Biochemist: The target is a DUF1214 domain-containing protein from Listeria, possibly just one domain of it.

Its sequence is: MNPVEAVYMTAMDGEDKLHLSGVKNYRIHFDVKTTPSVNEFWSLSMYGIDHNFTDNPINKYAIGDRTPDVKKNEDGSFDIYIQYKSPGADKEDNWLPCPEKEFYMILRAYGPDESIIEQTWVPPVIEVVK

The starting minibinder, 68 residues long, is: QRILYAGYEEIDGKRYVIVKYLADYENEKKPLPFWLINLVVPEEKLTEKQKKRFERLKKEAEEYRKSR

Where is the site?

Structural biologist: The binder's third strand pairs with the target backbone at A6, Y8 and T10, while its second helix meets target E118 and Q119. All structures and binding effects here are computed, not measured.

Biochemist: Binder I37, in that third strand, rests against target M9 and P123. Does I37->N impair binding?

Structural biologist: Yes, predicted binding is impaired, so the starting design remains the running best. No reliable pose emerges, suggesting that this particular design depends on that hydrophobic contact.

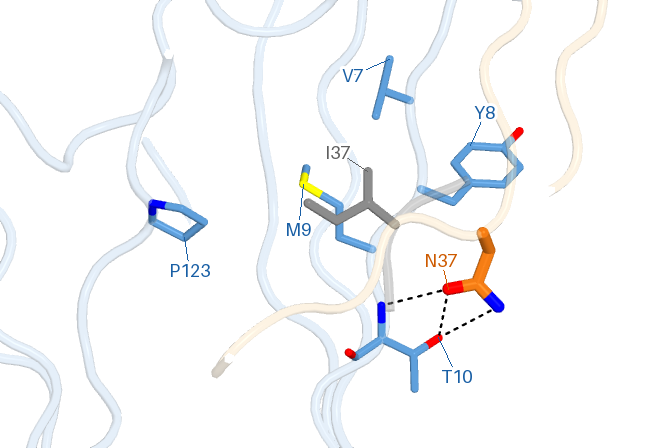
Binder I37->N, with the old side chain gray, the new one orange, and target V7, Y8, M9, T10 and P123 blue. In every panel, a dashed line is a polar contact in that particular model; the discussion ignores those that don't recur across predictions.

Biochemist: Binder P42, further along the strand, touches target E5. Assume P42->S is introduced. Is binding predicted to drop?

Structural biologist: No, it is predicted to stay about level, and proline stays. The serine hydrogen-bonds to target E5, which binder K45 also reaches, but these contacts apparently add little.

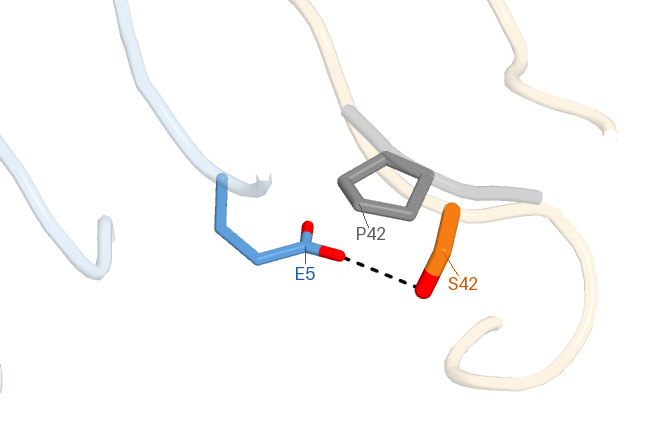
Binder P42->S beside target E5.

Biochemist: Binder P31 sits in a loop, with no steady target contact. Is P31->G likely to gain or lose affinity?

Structural biologist: It is predicted to gain a great deal, and becomes the running best. The glycine only grazes target G14 and E15. However, binder F34 now pairs its backbone with target M12, and binder P33 meets target I126, while binder Y25 loses some contacts. Replacing rigid proline probably lets the loop rearrange and the strand pairing extend.

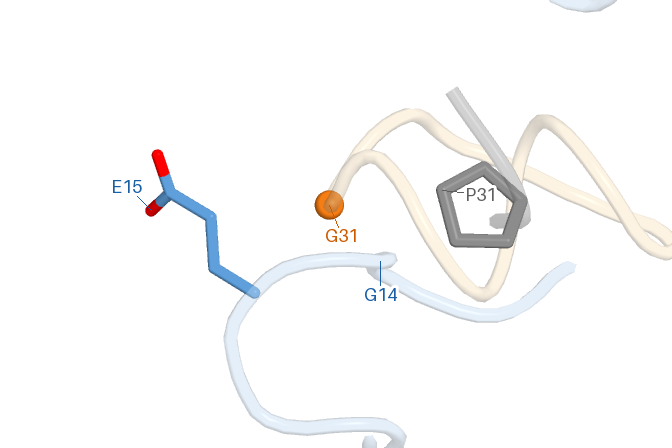
Binder P31->G near target G14 and E15, with the old binder laid onto the new pose.

Biochemist: Besides that backbone bond, binder F34 lies against target M12, G14 and K17. Does F34->W make a better or a worse binder?

Structural biologist: A worse one, by prediction, so phenylalanine stays. Tryptophan holds no steady target contact, even through its backbone. Its larger ring may not fit against this target loop.

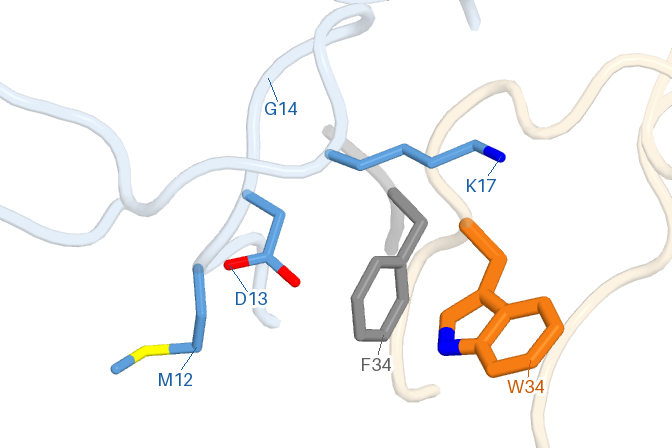
Binder F34->W beside target M12, D13, G14 and K17.

Biochemist: With binder G31 in place, I37 contacts target M9. Does I37->N impair binding in this setting?

Structural biologist: No, it improves predicted binding and joins the running best. Asparagine still lies against target M9, and the backbone of binder E28 gains a hydrogen bond to target K17. The contacts don't fully explain the reversal; perhaps the extended strand pairing makes isoleucine dispensable.

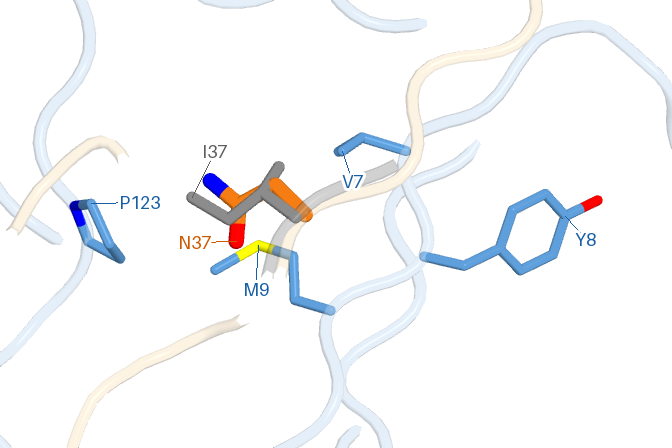
Binder I37->N among target V7, Y8, M9 and P123.

Biochemist: Binder L36 pairs with target T10 and touches M12, binder L39 contacts target V7 and I117, and binder L57, in the second helix, grazes target Q119. With L36->F, L39->V and L57->F together, is binding predicted to drop?

Structural biologist: Yes, it is predicted to drop sharply, and none is kept. Binder F36 retains the backbone bond but loses target M12, and binder V39 falls short of target I117, although binder V41 now reaches it. Binder F57 settles against target Q119. Losing the leucines' fit along the strand may be responsible, but no substitution is isolated.

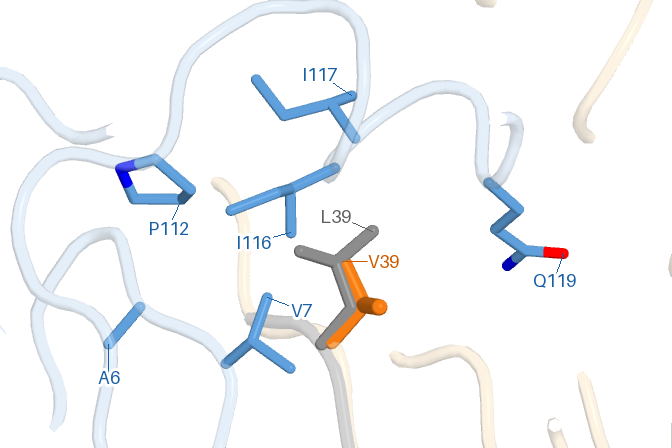
Binder L39->V near target V7, I116 and I117.

Biochemist: Binder Y21, in the second strand, leans on target Q119. Is Y21->L likely to gain or lose affinity?

Structural biologist: It is expected to lose heavily, so tyrosine stays. The variant cannot be placed with confidence. Leucine may lack the reach and flat face needed against target Q119.

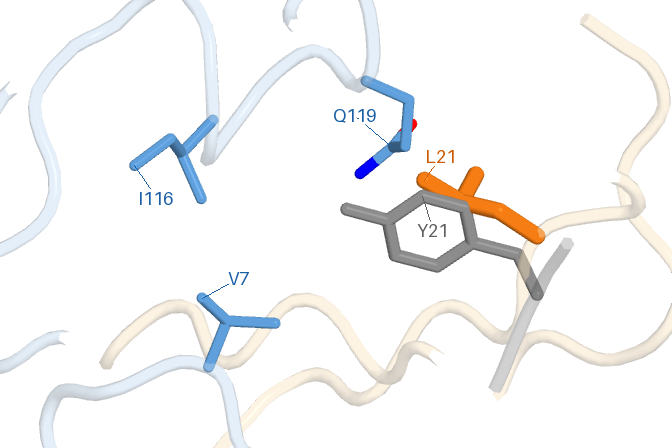
Binder Y21->L, laid onto the earlier design's pose, near target V7, I116 and Q119.

Biochemist: Binder Q1 also brushes target Q119, and binder N27, in the first helix, brushes target V125. Do Q1->N, Y21->F and N27->R make a better or a worse binder?

Structural biologist: A far worse one in the prediction, and they are dropped. There is no dependable pose. The tyrosine hydroxyl might matter, but either of the other substitutions could be responsible.

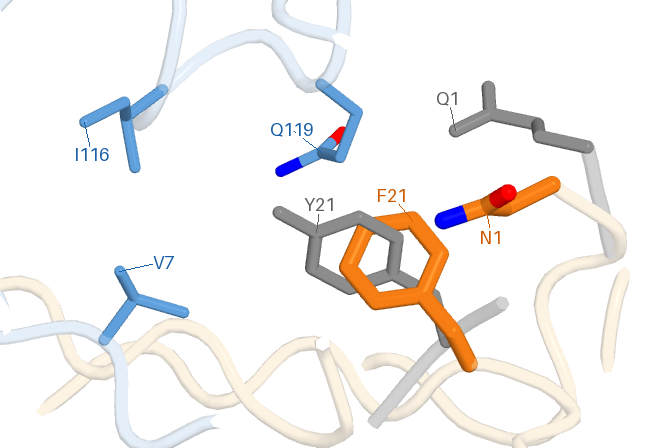
Binder Y21->F and Q1->N, laid onto the earlier design's pose, near target V7, I116 and Q119.

Biochemist: Binder G31 only skims target G14 and E15. Does G31->Q impair binding?

Structural biologist: Yes, predicted binding is severely impaired, and glycine stays. No convincing pose is found. Since both proline and glutamine do much worse, the loop probably needs a backbone shape, or a tight clearance, that glycine allows.

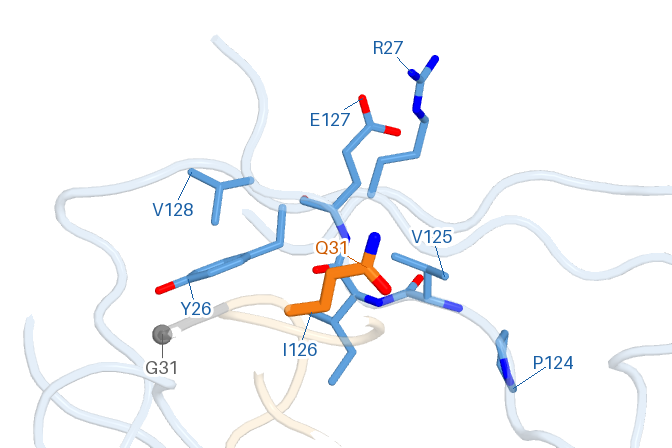
Binder G31->Q, laid onto the earlier design's pose, with target Y26, R27 and P124 through V128.

Biochemist: Binder L39 sits against target V7 and I117. Assume L39->D is introduced. Is binding predicted to drop?

Structural biologist: Yes, it is predicted to fall steeply, so leucine stays. The pose becomes uncertain, plausibly because burying a charge against this hydrophobic patch is costly.

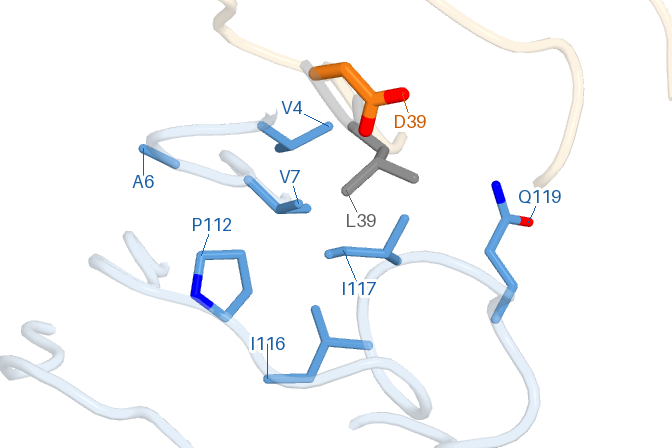
Binder L39->D near target V7, I116 and I117.

Biochemist: Binder V19, in the second strand, grazes target Q119, binder loop residue L32 grazes target G14, and binder N38 pairs its backbone with target Y8. Is a variant with V19->A, L32->N and N38->F likely to gain or lose affinity?

Structural biologist: A large loss is predicted, and it is set aside. Binder A19 has no stable contact, N32 meets target P123, and F38 adds packing against target Y8. The pose shifts, pulling binder Y21 and A23 off target Q119 and P123. That may outweigh the gains, though no single substitution can be blamed.

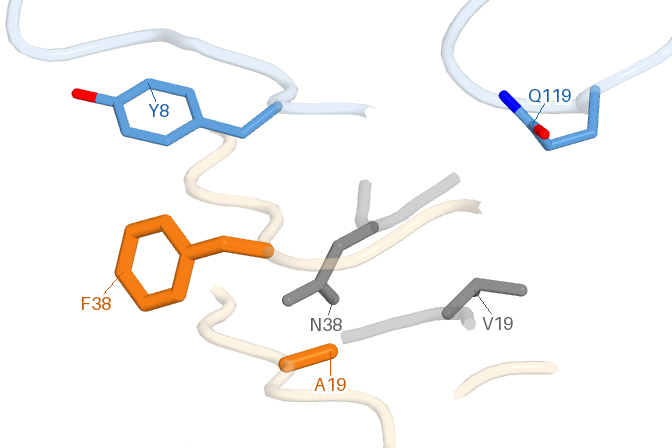
Binder N38->F and V19->A with target Y8 and Q119.

Biochemist: Binder L57 just reaches target Q119. Does L57->I make a better or a worse binder?

Structural biologist: Neither; predicted binding stays comparable, and the running best is unchanged. Isoleucine makes the same glancing contact, so the branching probably matters little at this edge.

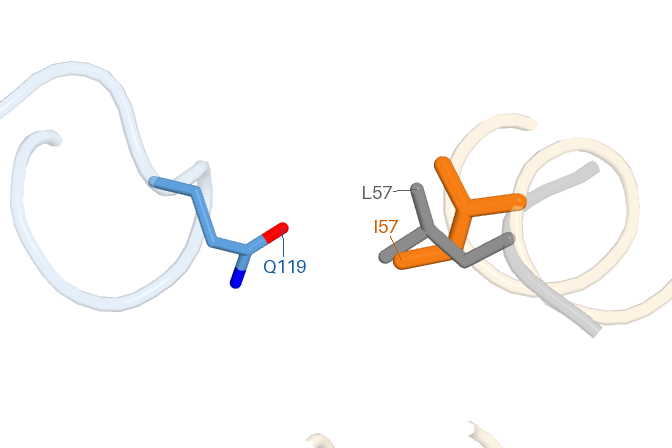
Binder L57->I beside target Q119.

Biochemist: Binder loop residue A23 touches target P123. Binder L36 and V40 pair with target T10 and A6, with L36 covering target M12 and V40 covering target V4 and Y8. Do A23->G, L36->M and V40->M impair binding?

Structural biologist: Yes, modelled binding is greatly impaired, and none is carried forward. No pose is trustworthy. Removing alanine's methyl group and putting flexible methionines on the strand could each loosen the fit.

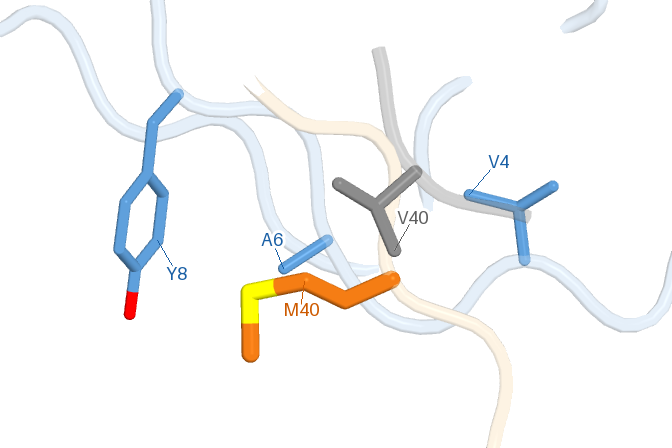
Binder V40->M beside target V4, A6 and Y8.

Biochemist: Binder N37 contacts target M9, N38 pairs with target Y8, and binder loop residue L46 skims target I117. Assume N37->S, N38->M and L46->I are introduced. Is binding predicted to drop?

Structural biologist: No, it is predicted to rise, and all three enter the running best. Binder S37 lightly touches target V7, Y8 and M9, while binder M38 keeps the backbone bond and I46 has no lasting contact. Target V7 now meets binder Y21 instead of L39. The contacts don't clearly explain the gain or assign the credit.

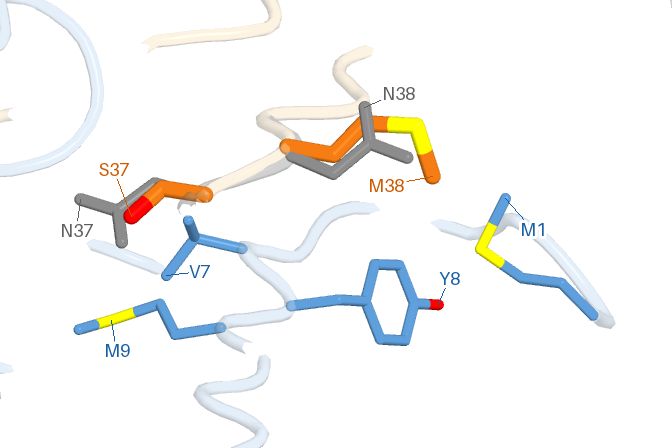
Binder N38->M and N37->S with target M1, V7, Y8 and M9.

Biochemist: Binder F34 now covers target M12, D13, G14 and K17, binder L39 contacts target I117, and binder K49, in the second helix, forms a salt bridge with target E114. Is a variant with F34->L, L39->A and K49->A likely to gain or lose affinity?

Structural biologist: It is expected to lose a great deal, and is not kept. Binder L34 and A49 make no steady contact, A39 only brushes target V4, A6 and V7, and the pose shifts. Trimming these side chains together probably removes too much packing and charge pairing.

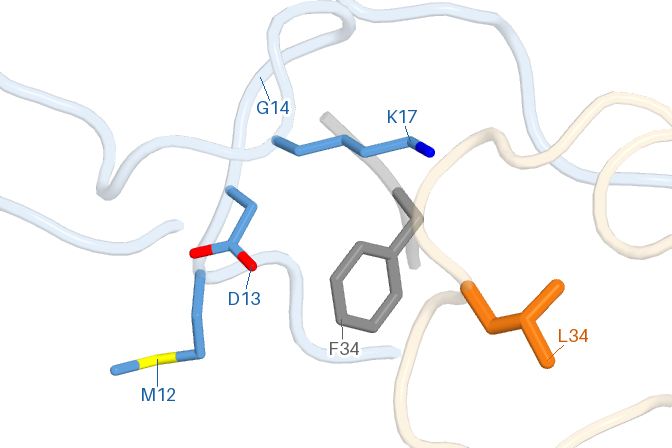
Binder F34->L beside target M12, D13, G14 and K17.

Biochemist: Binder F34 covers that same loop, S37 skims the target strand, and binder R53, in the second helix, hydrogen-bonds to target Q119 and the E118 backbone. Do F34->L, S37->G and R53->L make a better or a worse binder?

Structural biologist: A worse one, as computed, so the running best stands. Binder L34 loses the backbone bond to target M12, G37 grazes target Y8 and M9, and binder L53 rests on target E118 without hydrogen bonds. Those lost bonds may explain the decline, though the effects cannot be separated.

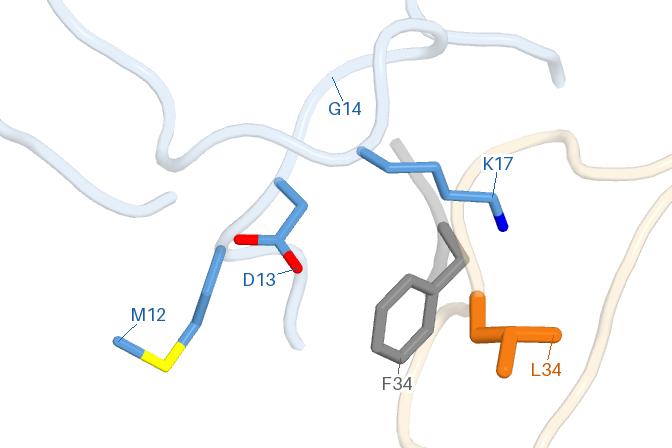
Binder F34->L with target M12, D13, G14 and K17.

Biochemist: Which design is best overall?

Structural biologist: The one carrying P31->G, I37->S, N38->M and L46->I relative to the start. It is predicted to bind far better, with a confidently modelled interface.

Its sequence is: QRILYAGYEEIDGKRYVIVKYLADYENEKKGLPFWLSMLVVPEEKITEKQKKRFERLKKEAEEYRKSR

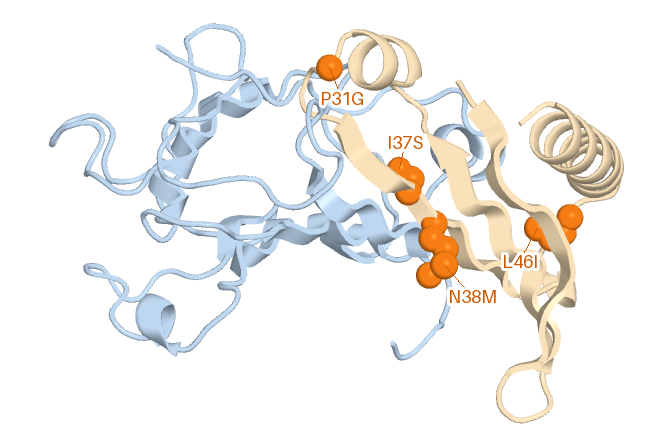
The whole final complex, with the target pale blue, the binder pale orange and side chains that differ from the start as orange spheres.

Biochemist: What does this target want from a binder?

Structural biologist: The predictions favor a strand whose positions 34, 36, 38 and 40 pair with the target backbone at M12, T10, Y8 and A6, with glycine at 31 in the preceding loop. On the binder, they favor phenylalanine at 34, leucine at 39 against target I117, and tyrosine at 21 against target V7 and Q119. Binder position 37 accepts a small polar residue once G31 is present.

Binder W35 fills a hydrophobic pocket including target M9, L107 and I126, while binder K49, Q50 and R53 supply polar partners for target E114, E118 and Q119, though no variant isolates their contributions. In the binder, the predictions argue against proline or glutamine at 31, tryptophan at 34, aspartate at 39 and leucine at 21, and against trimming several contacting side chains at once.